# Editing a minibinder against a bacterial hydrogenase maturation protease

A helical phenylalanine, flanked by a methionine, loops and charged side chains, marked the binding site on this bacterial hydrogenase maturation protease. The binder had 73 residues. Every structure was computed and every binding outcome derived from those models, so nothing was measured.

Target: MAKVLIVGVGNRMRADDAFGPLAIDRLKESMDLPQDWLLLNAGEVPENALGLVDKEKPDRVLLIDACDWGAEPGEVRFFTSEEIEQLPIRTISTHGVPLSFWVKMTLIDHPDLVIELLGIQAEDLTFNQPMTPAVAAVLEQVEEVVRSHLS

Starting binder: QKKVEKILEVFAEFFGKGFPPDELERMIKFFFKRVRKYGSNPEEFAKAFKESMKKYGKNDDELIDLIPKLLKQ

Binder helices 1 and 2 initially covered target Phe101 and Met105, with salt bridges to target Asp54, Lys104 and Asp109. Each step edited the best design so far, called the parent sequence.

## Step 1: F14H/E23Q

The bottom line on F14H/E23Q was improved predicted binding. In helix 1, His14 gave up some of phenylalanine's packing but kept target Phe101 and hydrogen-bonded to Ser100. In helix 2, Glu23 had only grazed the target, whereas Gln23 packed against its Thr94 and Pro98 and hydrogen-bonded to the Gly96 backbone. Either new bond may have helped. This became the parent sequence.

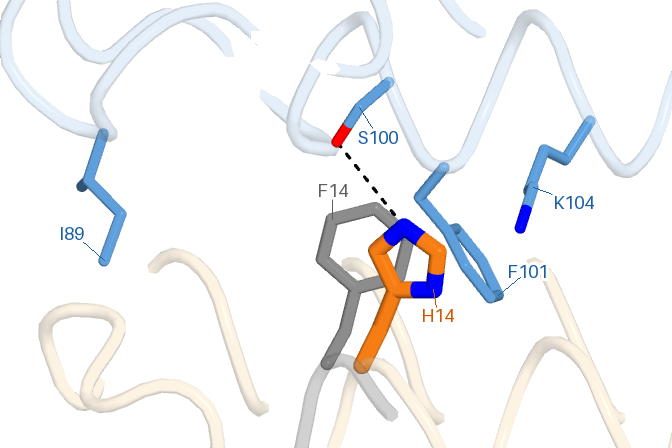
F14H beside target Ile89, Ser100, Phe101 and Lys104, with the old side chain gray, the new one orange and target residues blue. The close-ups each come from a single predicted structure, whose polar contacts are dashed; some don't hold up in repeat predictions, and the text doesn't count them.

## Step 2: I7V/K37E

Predicted binding with I7V/K37E worsened sharply. The shorter Val7 lost helix 1's contacts with target Met105 and Ile108. In helix 2, Glu37 forfeited lysine's salt bridge to target Asp54, which it would probably repel. The pose shifted, and both edits were dropped.

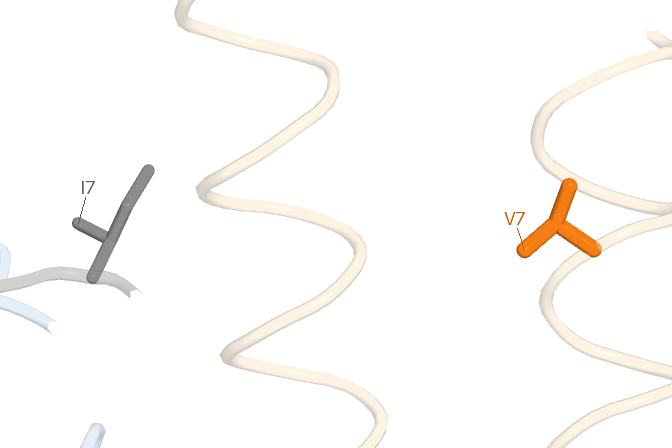
I7V, with the old binder laid onto the new pose and no target residue close enough to draw.

## Step 3: Q23E/F30L

The Q23E/F30L variant seemed, by prediction, far weaker than the parent sequence. In helix 2, Phe30 had touched target Glu47, Leu50, Val97, Phe101, Trp102 and Met105; leucine reached only Phe101, suggesting an underfilled pocket. Glu23 exchanged the backbone hydrogen bond for a salt bridge to target Arg90. Neither edit was kept.

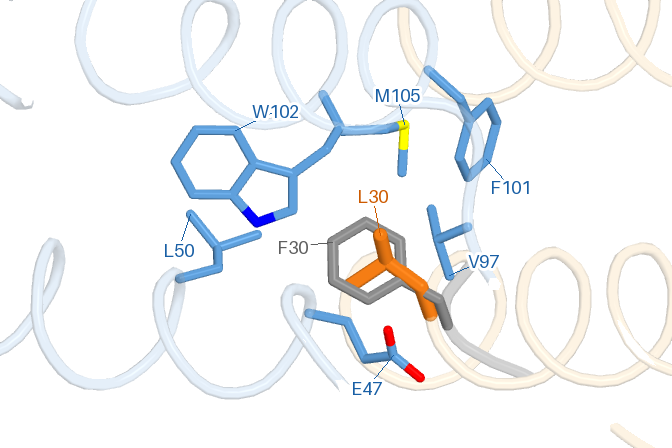
F30L among target Glu47, Leu50, Val97, Phe101, Trp102 and Met105.

## Step 4: I7M/F19Y

As a result of I7M/F19Y, predicted affinity increased. Met7 still lay against target Met105 and Ile108, and Tyr19, in the binder's loop, against target Ile89 and Pro98. Flexible methionine or tyrosine's added hydroxyl may have fitted better, but these unchanged partners did not explain the gain. Both edits joined the parent sequence.

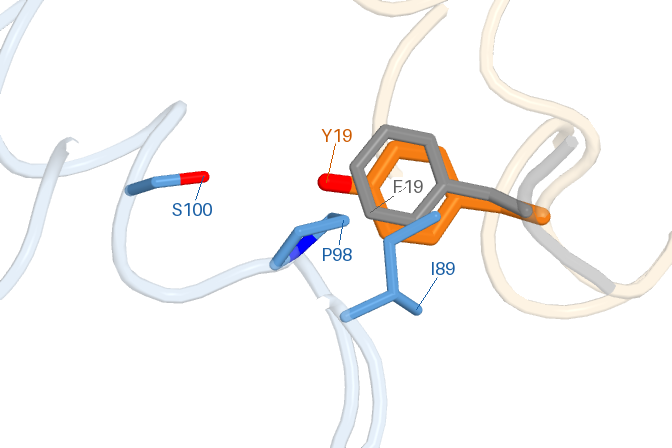
F19Y near target Ile89, Pro98 and Ser100.

## Step 5: E43G/L66M

A look at E43G/L66M showed impaired predicted binding. These positions, in binder helices 3 and 4, had no lasting target contact before or after. Glycine may have destabilized its helix, though the contacts offered no explanation. The pair was discarded.

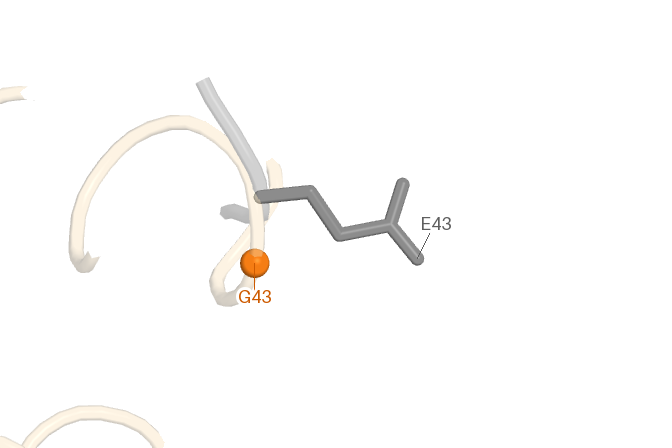
E43G, with no target residue close enough to draw.

## Step 6: E5I/F31L

As far as predicted binding went, E5I/F31L was detrimental. Position 5 in helix 1 stayed off the interface, and Leu31 in helix 2 touched target Met105 as phenylalanine had. Binder His14 lost its packing on target Lys104, but the cause of the decline was unclear. The parent sequence stood.

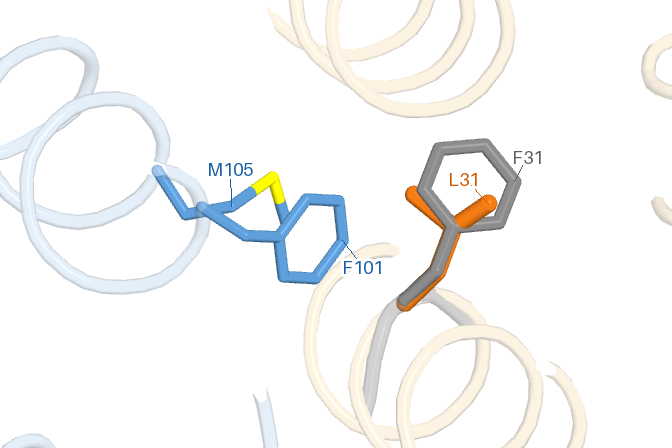
F31L near target Phe101 and Met105.

## Step 7: Q23I/R26A

For Q23I/R26A, the bottom line was poorer predicted binding. Ile23 rested on target Pro98 but could not make glutamine's hydrogen bond. One turn along helix 2, Ala26 lost arginine's salt bridge to target Glu47 and its bond to the target's Glu44 backbone. Removing these polar links plausibly mattered, and neither edit survived.

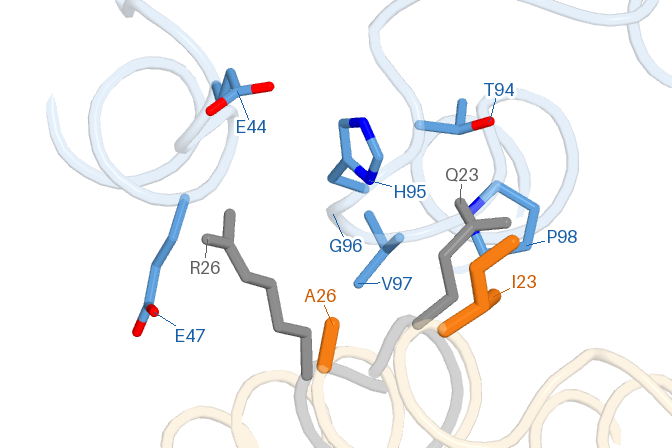
Q23I/R26A near target Glu44, Glu47, Thr94, Gly96 and Pro98.

## Step 8: E13D/R26W

With E13D/R26W, modelled binding worsened greatly. Asp13 in helix 1, shorter than glutamate, lost the salt bridge to target Lys104. Trp26 packed widely, including against target Val97, Phe101 and Trp102, and hydrogen-bonded to Glu47, but binder Gln23 lost its backbone bond. Extra packing apparently could not offset the polar losses, and the pair was dropped.

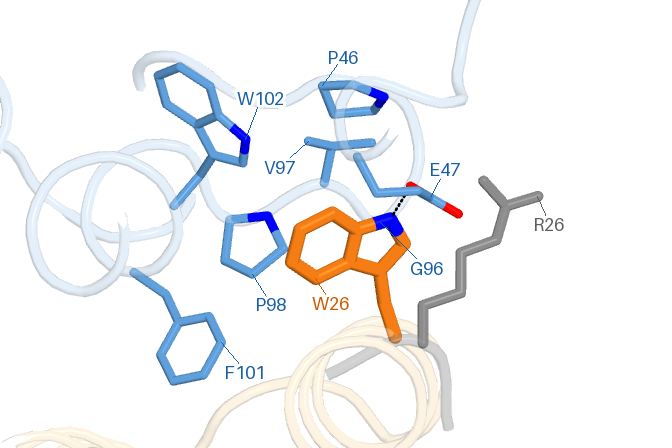
R26W among target Pro46, Glu47, Val97, Pro98, Phe101 and Trp102.

## Step 9: H14F/R34N

Predicted binding strength for H14F/R34N was about level with the parent sequence. Phe14 packed on target Ser100 without histidine's hydrogen bond. In helix 2, Asn34 kept target Met105 but lost Leu50 and arginine's salt bridges to Asp54 and Asp109. Those bonds therefore seemed dispensable, unless the edits compensated for each other. The parent sequence was retained.

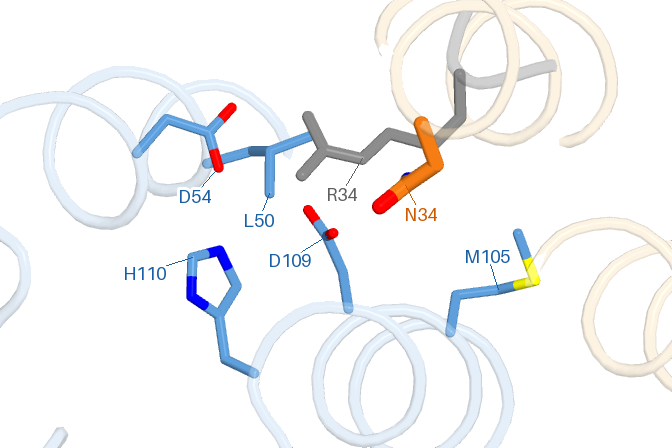
R34N near target Leu50, Asp54, Met105 and Asp109.

## Step 10: M27F/R34H

M27F/R34H brought a large decrease in predicted affinity. In helix 2, Phe27 kept target Phe101 but lost methionine's contact with Pro98. His34 touched target Leu50, Met105 and Asp109 without salt bridges. Since asparagine had been tolerated without them, ring shape or the edit at 27 may have been responsible. Both edits were set aside.

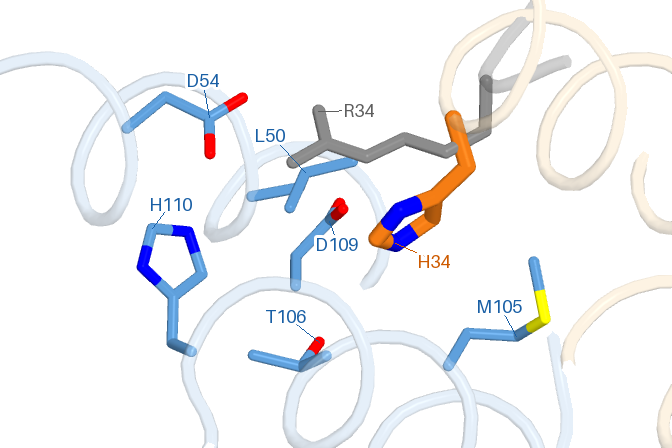
R34H near target Leu50, Asp54, Met105 and Asp109.

## Step 11: Y19M/R34W

Y19M/R34W, on inspection, severely impaired predicted binding. Met19 lost tyrosine's contacts with target Ile89 and Pro98. Trp34 reached further, to target Thr106 and His110, but formed no salt bridges. The detached loop residue or a bulky ring at an acidic edge could account for this, and neither edit was kept.

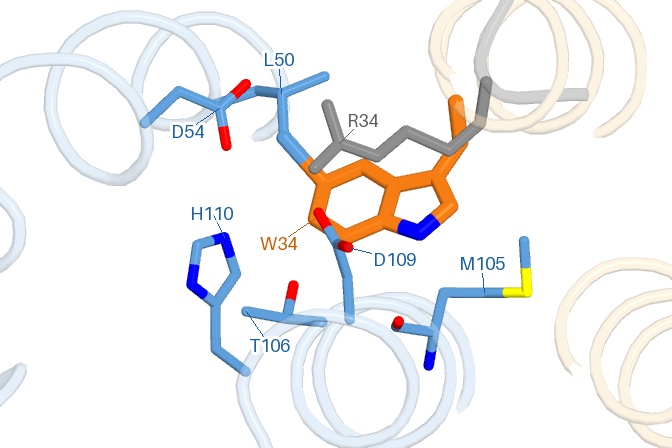
R34W among target Leu50, Asp54, Met105, Thr106, Asp109 and His110.

## Step 12: K3R/K37A

For computed binding, K3R/K37A was detrimental. Arg3 in helix 1 preserved lysine's salt bridge to target Asp109 but not its packing on Ile108. Ala37 lost the bridge to target Asp54, and binder Tyr38 its hydrogen bond to Asp109. A looser hold on the acidic edge was a plausible cause. The parent sequence stayed.

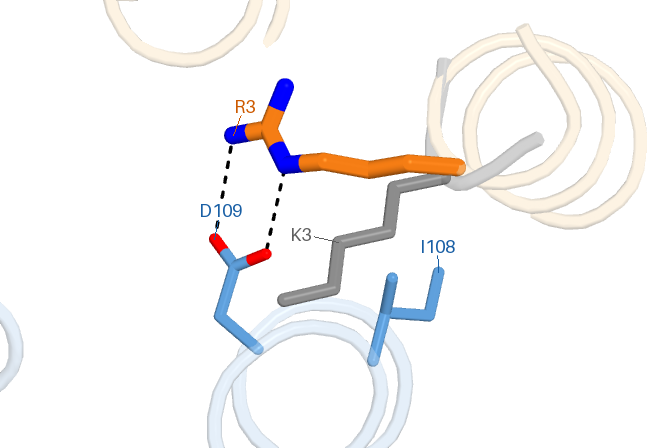
K3R beside target Ile108 and Asp109.

## Step 13: F30A/Y38V

F30A/Y38V came down to poorer predicted binding. Ala30 merely brushed target Val97 and Phe101, and Val38 in helix 2 lost tyrosine's hydrogen bond to target Asp109. The decline was smaller than with Q23E/F30L, so pocket filling alone could not explain both results. The edits were discarded.

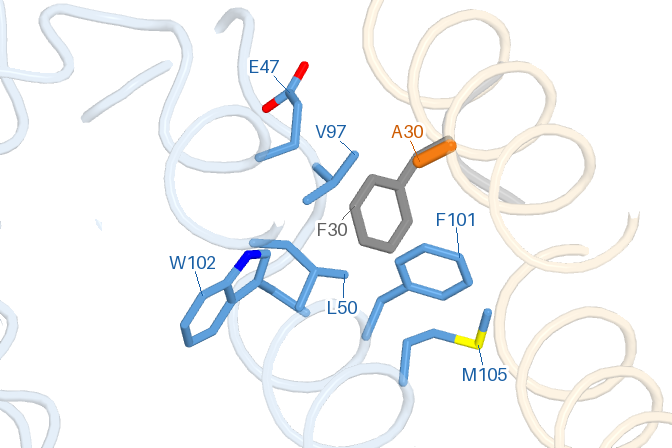
F30A among target Glu47, Leu50, Val97, Phe101, Trp102 and Met105.

## Step 14: Q23S/F31L

Binding with Q23S/F31L worsened in the model. Ser23 kept the bond to the target's Gly96 backbone but lost Thr94, while Leu31 again touched target Met105. Because both variants containing F31L declined, leucine may have been the cause, leaving serine's effect uncertain. Neither was carried forward.

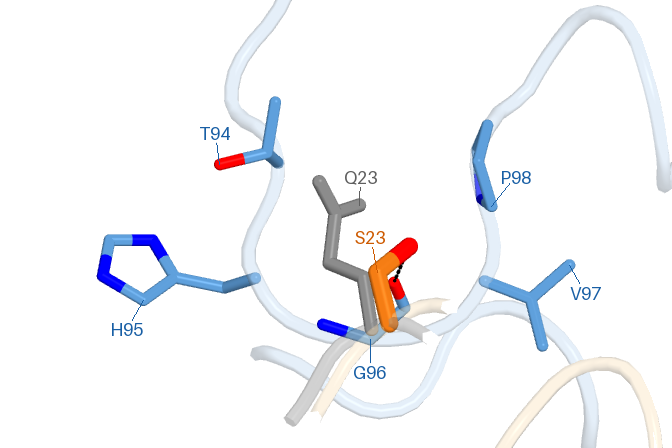
Q23S beside target Thr94, His95, Gly96, Val97 and Pro98.

## Step 15: Q23L/R34H

Q23L/R34H appeared far lower in predicted binding strength than the parent sequence. Leu23 traded glutamine's hydrogen bond for packing on target Pro98, and His34 again made no salt bridges. A second large decline with histidine cast suspicion on it without isolating it. The parent sequence remained.

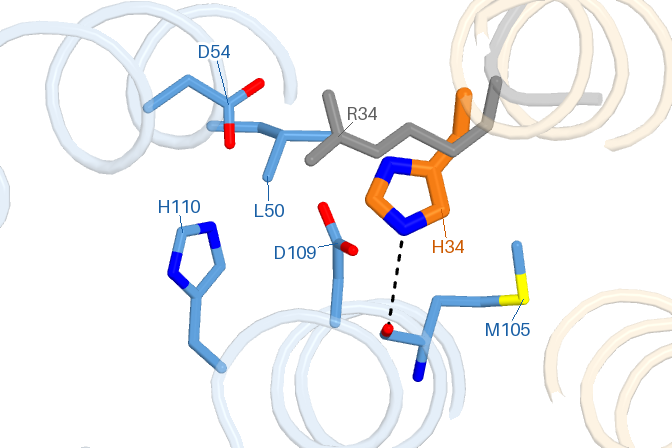
R34H near target Leu50, Asp54, Met105, Asp109 and His110.

## Step 16: F11Q/R26Y

Following F11Q/R26Y, predicted affinity decreased steeply. Gln11 in helix 1 still touched target Phe101, but placed a polar amide where a ring had been. Tyr26 kept target Gly96 and lost arginine's links to Glu44 and Glu47. Either change could have hurt, and both were dropped.

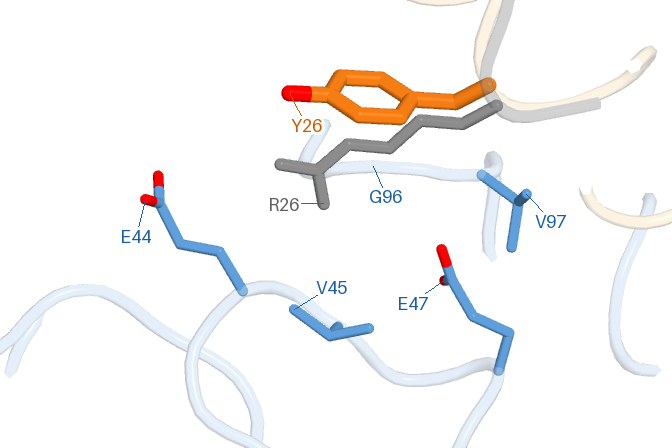
R26Y near target Glu44, Val45, Glu47, Gly96 and Val97.

## The resulting design

The best design came from step 4 and carried I7M/F14H/F19Y/E23Q. It had a confidently modelled interface and was predicted to bind far better than the start.

Final binder: QKKVEKMLEVFAEHFGKGYPPDQLERMIKFFFKRVRKYGSNPEEFAKAFKESMKKYGKNDDELIDLIPKLLKQ

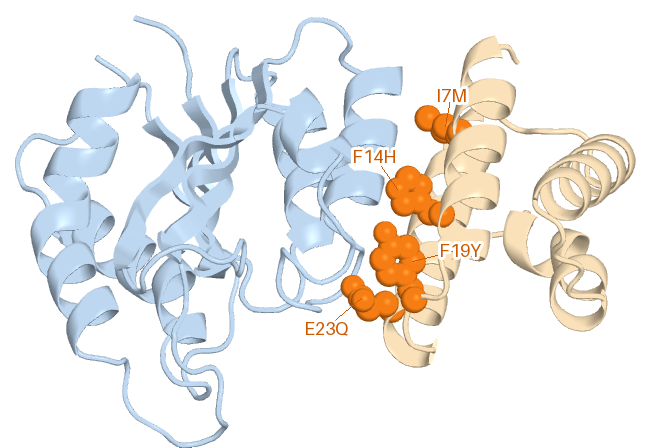
The whole final complex, with the target pale blue, the binder pale orange and side chains that differ from the start as orange spheres.

## What this target wants

Since edits always came in pairs, individual preferences remained inferences. The predictions favored a nonpolar core over target Phe101, Met105 and Ile108, supplied by binder Met7, Val10, Phe11, Met27, Phe30 and Phe31, with an aromatic residue at 19 against target Ile89 and Pro98.

Around that core, they favored polar side chains with reach: binder Gln23 for the target's Gly96 backbone, Arg26 for its Glu44 backbone and Glu47, and Glu13 for its Lys104. Binder Lys3, Arg34, Lys37 and Tyr38 served target Asp54 and Asp109, although Phe14 with Asn34 did about as well as His14 with Arg34.

The predictions argued against rings at binder positions 26 and 34, smaller side chains at 7, 30 and 31, and replacing Gln23 or Lys37. Broader packing was no guarantee of better predicted binding, and even edits away from the interface carried a cost.